An arginine stands out on this face of Tpau_2998, a protein from Tsukamurella paurometabola. It sits in a short loop between a helical turn and a strand, offering an antibody both a charged tip and a long stem to pack against.

Target sequence: MQPVESSAIEAAGYDPAEQILALRFTGGATYLYYEVPPEVFDDLLAAESTGRFVNGIVKPRFRAVAL

Starting antibody Fv: VH: QVQLVQSGAEVKKPGASVKVSCKASGYTFTDGYMNWMRQAPGQGLEWMGWIQLDSGYAKYADKFQGRVTFTLDTSISTAYMELSRLRSDDTAVYYCARERPESGSDLAYWGQGTLVTVSS VL: DVVMTQSPLSLPVTLGQPASISCRSSQSLLNRFGDTFLHWYLQKPGQSPQLLIYKVSNRFSGVPDRFSGSGSGTDFTLKISRVEAEDVGVYYCMQLLNGRITFGQGTKLEIK

Modelled complex:
């Protein structure tokens, strides 16, 4: 998990072997997103707005499970 | 209390399609996922896929890719599973199920099942 | 695909005796971020499956404490300390490792 500059997201992590994206949201909740390609994680880290990227790209496309 | 009520039993001929409904109550419909499973007579449970209830985005198990479609009508809190080009080995009880809102992974709520019989 | 293998497939048990069901995954269900999403279900004759144990070892609401789950990685076990008549049915393990669900083949528990 590494910190992210966002008002909505505190940290992000990625498991390339299992293709799992982990996001910790402001407030402490952590979600796992499955079958996430590595290029999506690279794009998330490079995005101008991490929060907008997550809401527009990640949440609508990948199954989420709360920790 | 959460309840999933499925449509009634169907008898179909090979080559036809079937559409099974699953109406949810006692639960915010647009949170989480609806999963679809089937169980052939005397056999185990088989996952067919899920649909995200917020977005309508669906994932299908490889075996059913190209023959199954999941859809939603959020205005009546109902999910649908349509299976096309039916074969006799599609005879099974079809179930919808969903996770508890706080977990996202356990299938705590199941419909009563819908028997689909495919015979010539 | 993650393949879940149960043993035994048929389990005749004398009333009041313990029972144990094994579930093995074709790959580790551990991930670097947290919980193991391995769940157990009971399907009683003529009924829909019902959740018994979630995340390896947690009993679902209303499930008697004679049911317990354990295991990690690839090997998981459901135990019933004292089998009762209402425990008859088919038991399934289920996993969600990579956003896709697979079930074990089922273990049919019967009173002998």
């Amino acid at each position: 998990m590494q910190p992210v500059e966002s008002s909505a997201i505190e940290a992000a992590g990625y498991d390339p072997a299992e293709q799992i994206l982990a996001l910790r949201f402001t407030g402490g909740a952590t979600y796992l997103y499955y079958e996430v390609p590595p290029e999506v994680f690279d794009d998330l880290l490079a995005a101008e707005s991490t929060g907008r990227f997550v809401n527009g790209i990640v949440k609508p496309r990948f199954r989420a499970v709360a920790l | 209390q959460v309840q999933l009520v499925q449509s009634g039993a169907e008898v179909k001929k090979p080559g036809a399609s079937v559409k099974v409904s699953c109406k949810a109550s006692g639960y915010t419909f647009t949170d989480g996922y609806m999963n679809w499973m089937r169980q052939a007579p005397g056999q185990g449970l088989e996952w067919m896929g899920w649909i995200q209830l917020d977005s309508g985005y669906a994932k299908y198990a490889d075996k059913f890719q190209g023959r199954v479609t999941f859809t939603l009508d959020t205005s009546i809190s109902t999910a649908y599973m349509e299976l096309s080009r039916l074969r006799s080995d599609d005879t099974a009880v079809y179930y919808c199920a969903r996770e508890r809102p706080e977990s996202g992974s356990d299938l705590a709520y199941w419909g009563q099942g819908t028997l689909v019989t495919v015979s010539s | 695909d993650v393949v879940m293998t149960q043993s035994p497939l048929s389990l005749p048990v004398t009333l009041g005796q313990p029972a144990s069901i094994s579930c093995r995954s074709s790959q580790s269900l551990l991930n670097r971020f947290g919980d193991t999403f391995l769940h157990w279900y009971l399907q009683k004759p003529g009924q829909s499956p019902q959740l018994l144990i979630y995340k390896v070892s947690n009993r679902f609401s209303g499930v008697p404490d004679r049911f317990s789950g354990s295991g990690s990685g690839t090997d998981f076990t459901l135990k019933i300390s004292r089998v009762e008549a209402e425990d008859v049915g088919v038991y399934y393990c289920m996993q969600l490792l990579n956003g896709r669900i697979t079930f074990g083949q089922g273990t049919k528990l019967e009173i002998k």

Numbering runs sequentially along each chain rather than following an antibody scheme. All structures and binding outcomes here are computed, and none has been measured. Each candidate is made from, and compared with, the best design so far.

## Candidate 1: two aromatics

Heavy-chain Y33W in CDR-H1 is paired with light-chain G99Y in CDR-L3. The starting design cannot be placed reliably on the target, so its contacts are unknown. In terms of predicted binding, the pair is a step backward. The placement stays uncertain and offers no explanation.

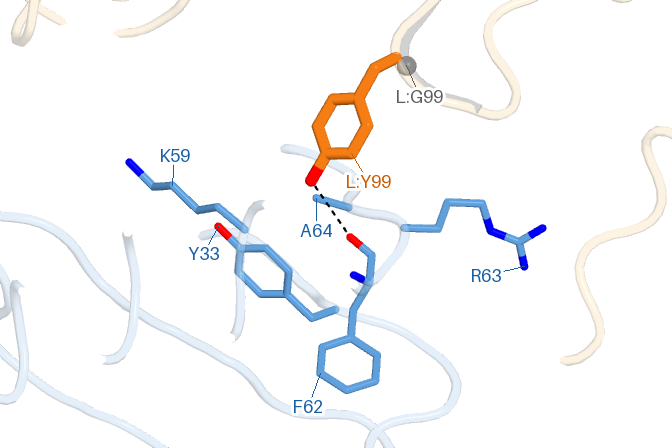
Light-chain G99Y, with the old binder overlaid on the new pose, shows the old residue in gray, the new in orange and target Y33, K59 and F62 to A64 in blue. In every panel, a dashed line is a polar contact in that particular model; the discussion ignores those that don't recur across predictions.

## Candidate 2: heavy-chain hydrophobics

Heavy-chain N35V and G104F alter CDR-H1 and CDR-H3, again at positions without known contacts. On this prediction, they would make binding weaker. There is still no trustworthy pose to interpret, and the starting design stays.

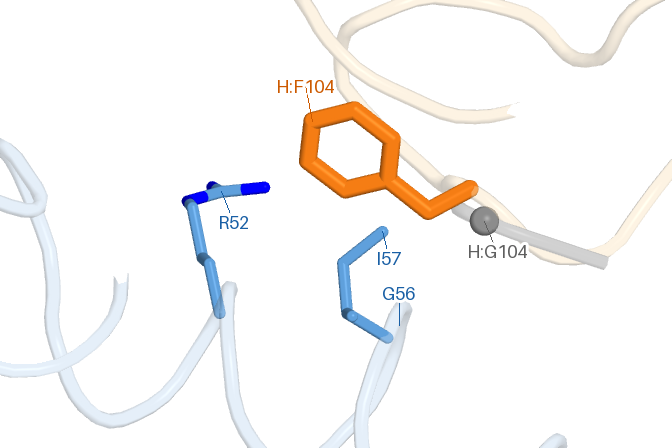
Heavy-chain G104F appears near target R52, G56 and I57, with the old binder overlaid on the new pose.

## Candidate 3: threonine in CDR-L3

Here light-chain N98T replaces an asparagine whose partners are unknown. Modelled binding is enhanced, and the mutation is kept. The antibody now has a credible pose, with T98 grazing target E18, Y34 and E35. Such light contact suggests that the branched threonine may help by shaping the loop.

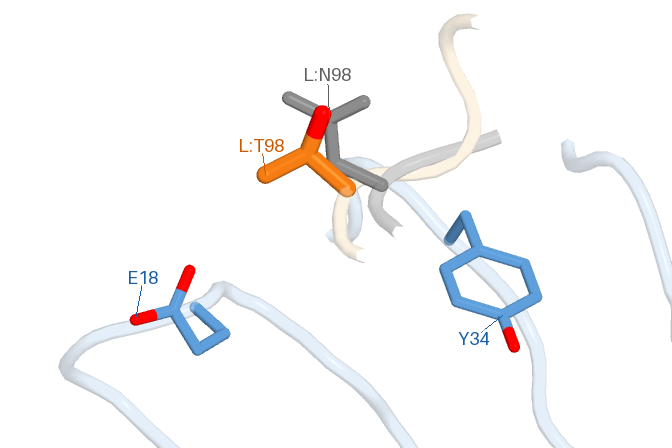
Light-chain N98T is shown beside target E18 and Y34.

## Candidate 4: the CDR-L1 ring

Light-chain F33I replaces a phenylalanine nestled among target M1, G13, Y14, D15, I20, A22 and L32. Here the mutation lowers predicted binding sharply, and the pose becomes unreliable again. Isoleucine is also hydrophobic, but probably cannot fill this pocket as a broad, flat ring does.

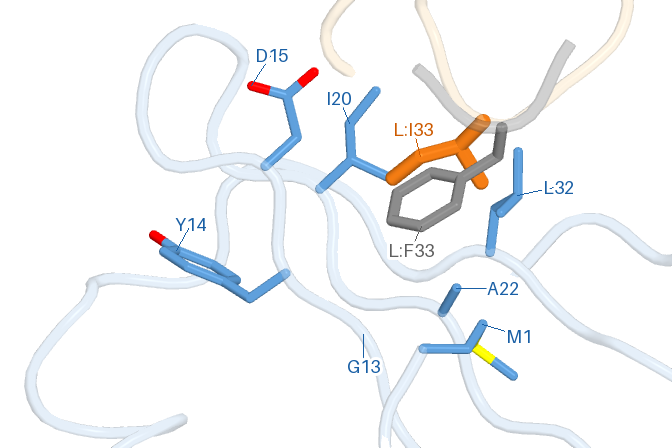
Light-chain F33I is drawn among target M1, G13, Y14, D15, I20, A22 and L32.

## Candidate 5: a shorter amide

Heavy-chain Q52N shortens a CDR-H2 glutamine that hydrogen-bonds to the backbone of target K59 and rests on target P60. It is expected to improve binding greatly, and carries forward. Asparagine keeps the hydrogen bond while giving up the packing. The contacts alone do not explain the gain, though a shorter side chain may lose less freedom in making the same bond.

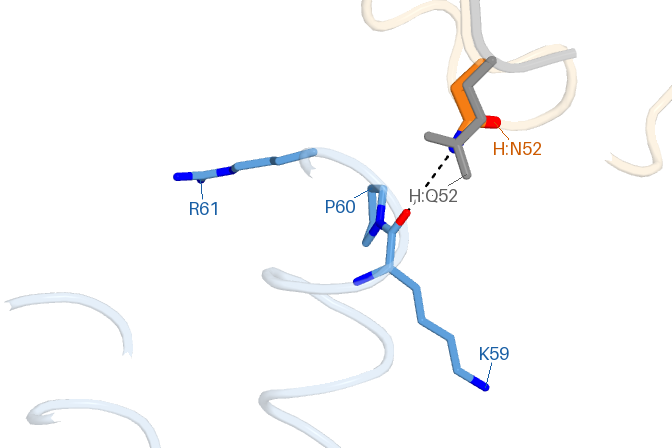
Heavy-chain Q52N is shown with target K59, P60 and R61.

## Candidate 6: shifting charge

Heavy-chain D31T changes a CDR-H1 residue with no lasting contact, while light-chain L97K replaces a leucine that skims target E18, I20 and Y34. For computed binding, this is an improvement over the best design so far, and both are kept.

The threonine remains unengaged, but the lysine forms a salt bridge with target E18. Meanwhile, heavy-chain E99 loses its bridge to target R63. The new charge pair is a plausible cause, although neither mutation is isolated here.

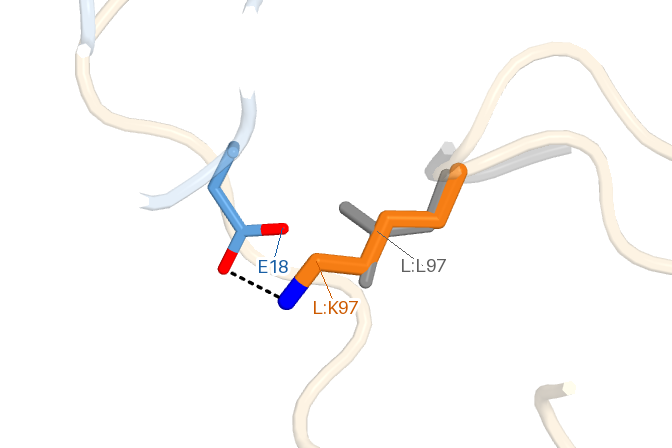
Light-chain L97K appears beside target E18.

## Candidate 7: two glutamines

Heavy-chain Y57Q removes a CDR-H2 ring lying against target R61, and light-chain G99Q enlarges a glycine at the fringe of target Y34 and R63. On this prediction, binding would be much weaker.

Heavy-chain Q57 still packs against target R61 and bonds to its backbone. Light-chain Q99 bonds to the backbone of target Y34 and adds packing nearby. However, heavy-chain S55 loses its hydrogen bond to target P60, and light-chain L96 and R100 lose packing, so the new contacts may come at the cost of displacing better ones.

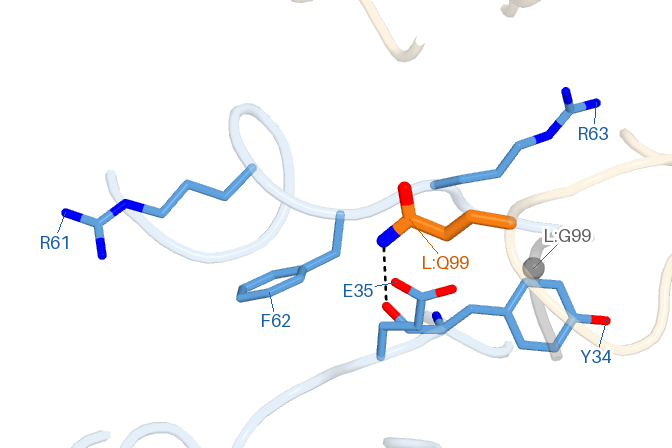
Light-chain G99Q is drawn with target Y34, E35 and R61 to R63.

## Candidate 8: nonpolar for polar

Heavy-chain N52F and S103V change residues that hydrogen-bond to the target backbone at K59 and A66 respectively, the serine through its own backbone. The pair is expected to weaken binding severely. Both new residues make only glancing contact, and both bonds disappear, along with one from heavy-chain G104 to target R63. The added bulk probably keeps these loops from seating closely.

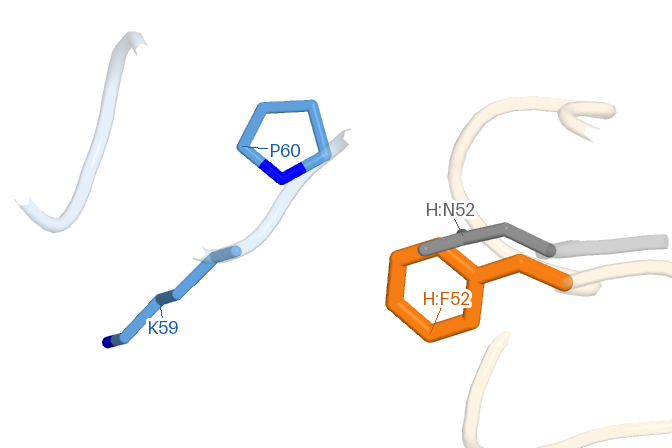
Heavy-chain N52F is shown near target K59 and P60.

## Candidate 9: charges in the third loops

Heavy-chain E99D shortens an acid that only brushes target R63, and light-chain R100P removes an arginine salt-bridged to target E35. Predicted binding is diminished. The aspartate gains a bridge to target R63, while proline hardly reaches target E35. The exchange of bridges may be unfavorable, but neither mutation can be blamed alone.

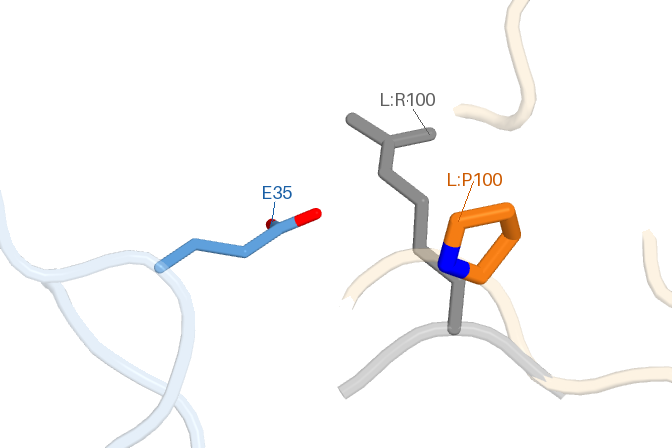
Light-chain R100P appears next to target E35.

## Candidate 10: one smaller, one larger

Heavy-chain E99S removes that same acid, and light-chain L96F enlarges a leucine seated on target Y34 and V65. Here computed binding holds about steady, and neither is adopted. Serine finds no stable partner, while phenylalanine keeps the leucine's contacts and adds target R63. Light-chain F33 loses touch with target G13 and Y14, which may offset the extra packing.

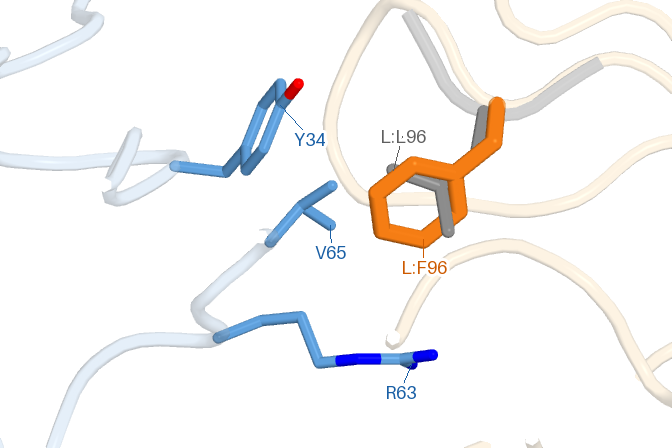
Light-chain L96F is shown against target Y34, R63 and V65.

## Candidate 11: isoleucine and serine

Heavy-chain Y33I replaces a tyrosine that lies on target R63 and hydrogen-bonds to the backbone of target F62 and A64. Light-chain R100S removes the arginine paired with target E35. In terms of modelled binding, this is a step back. Isoleucine retains only the packing, serine makes no salt bridge, and light-chain F33 loses part of its pocket. Any of these losses could contribute.

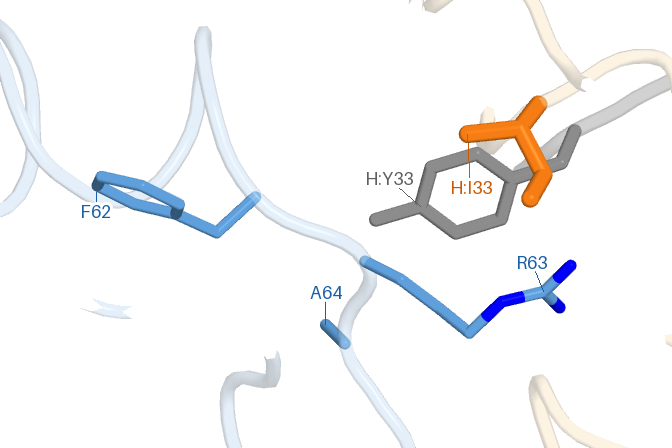
Heavy-chain Y33I is drawn with target F62, R63 and A64.

## Candidate 12: two light-chain charges

Light-chain D35A trims a CDR-L1 aspartate resting on target L67, and light-chain R100T again removes a partner of target E35. On this prediction, binding would be about the same, so neither carries forward. Alanine skims target L32 and L67, and threonine has no persistent contact. The bridge seems dispensable here, perhaps because light-chain R32 and K55 gain hydrogen bonds to the target backbone.

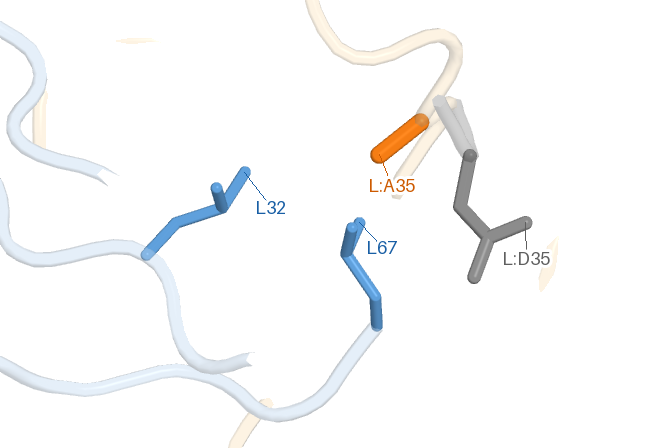
Light-chain D35A appears near target L32 and L67.

## Candidate 13: the CDR-L1 charges

Light-chain R32I replaces an arginine salt-bridged to target D15, and light-chain D35G removes the side chain on target L67. Computed binding is enhanced, making this the best design so far. Isoleucine still lies against target D15, while glycine scarcely meets target L67. No added contact explains the gain, though glycine might let the loop settle more comfortably around light-chain F33.

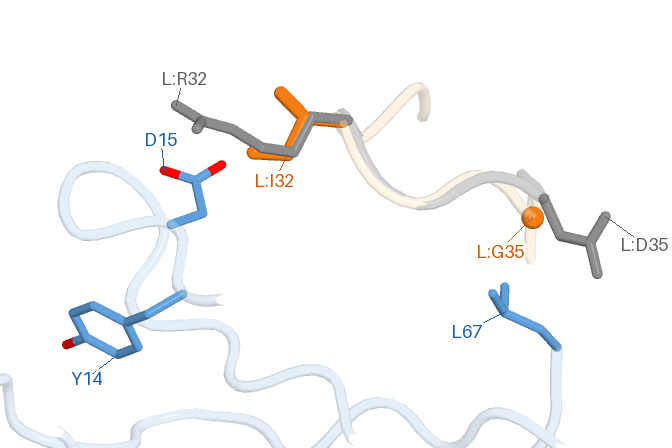
Light-chain R32I and D35G are shown with target Y14, D15 and L67.

## Candidate 14: two reversions

Heavy-chain T31D acts at a position without lasting contacts, and light-chain I32R replaces the isoleucine on target D15. Here predicted binding stays roughly level, and the reversions are not kept. The aspartate stays unengaged, and the arginine regains its salt bridge. Unless the two effects cancel, this points to light-chain L97K and D35G as the useful halves of their earlier pairs.

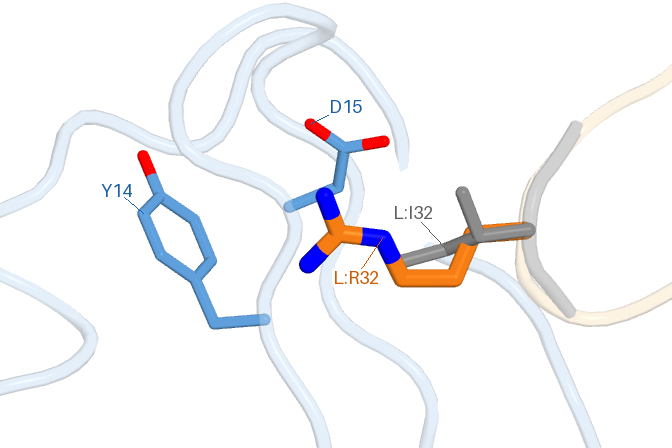
Light-chain I32R is drawn beside target Y14 and D15.

## Candidate 15: branched side chains

Heavy-chain S55I replaces a CDR-H2 serine that touches target P60 and bonds to its backbone. Light-chain L96V shortens the leucine on target Y34 and V65. Together they are expected to weaken binding greatly. Isoleucine keeps the packing but lacks a hydroxyl for the bond, and valine hardly reaches its partners. Either loss could account for the drop.

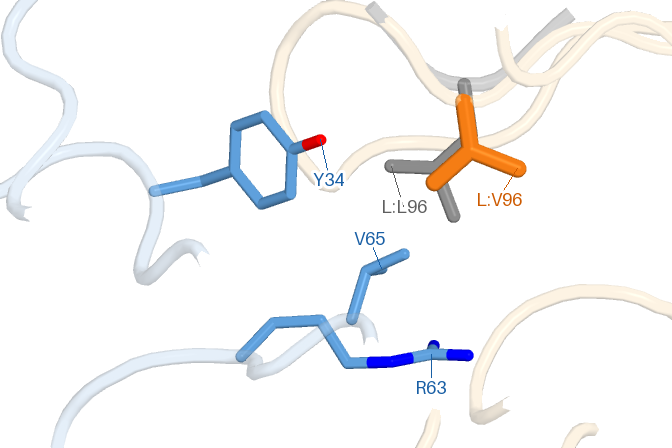
Light-chain L96V is shown with target Y34, R63 and V65.

## Candidate 16: threonine and proline

Heavy-chain Y33T removes the tyrosine spanning target F62 to A64, and light-chain R100P removes the arginine bridging to target E35. For predicted binding, this is neither a clear gain nor a loss, and neither is kept.

Both replacements make only faint contact. Compensation may come from heavy-chain W50 meeting target F62, light-chain F37 meeting target A66, and the light-chain L96 backbone bonding to target Y34. Losing the tyrosine and arginine therefore cannot by itself explain candidate 11.

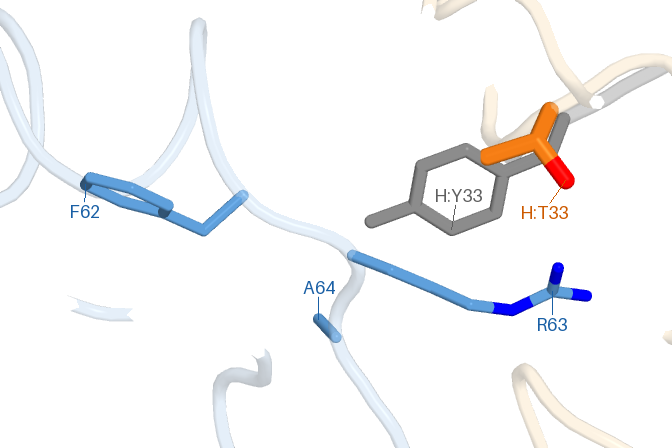
Heavy-chain Y33T appears beside target F62, R63 and A64.

## What the target wants

The best design overall is candidate 13, predicted to bind far better than the start and with a confidently modelled interface. It carries heavy-chain D31T and Q52N, plus light-chain R32I, D35G, L97K and N98T.

Final sequence: VH: QVQLVQSGAEVKKPGASVKVSCKASGYTFTTGYMNWMRQAPGQGLEWMGWINLDSGYAKYADKFQGRVTFTLDTSISTAYMELSRLRSDDTAVYYCARERPESGSDLAYWGQGTLVTVSS VL: DVVMTQSPLSLPVTLGQPASISCRSSQSLLNIFGGTFLHWYLQKPGQSPQLLIYKVSNRFSGVPDRFSGSGSGTDFTLKISRVEAEDVGVYYCMQLKTGRITFGQGTKLEIK

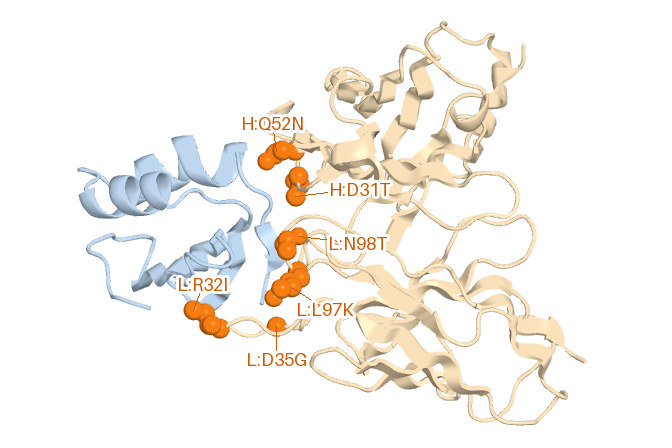
The whole complex shows the target in pale blue and the binder in pale orange, with side chains that differ from the start as orange spheres.

On the light chain, the predictions favor an aromatic ring at 33 for the pocket around target I20 and A22, and a hydrophobe with at least leucine's reach at 96. They also favor threonine at 98 and, less directly, glycine at 35 and lysine at 97 opposite target E18.

On the heavy chain, they favor small polar residues at 52 and 55 that bond to the backbone of target K59 and P60, with Y57 against target R61. Heavy-chain Y33, N35, W50 and G104 surround target R63, although the tyrosine is replaceable in one combination.

The predictions argue against trading the light-chain F33 ring for isoleucine, or putting larger hydrophobes where the heavy chain bonds closely to the target backbone in CDR-H2. They also give little reason to chase every salt bridge, since those from light-chain 32 and 100 can be absent without a net predicted cost.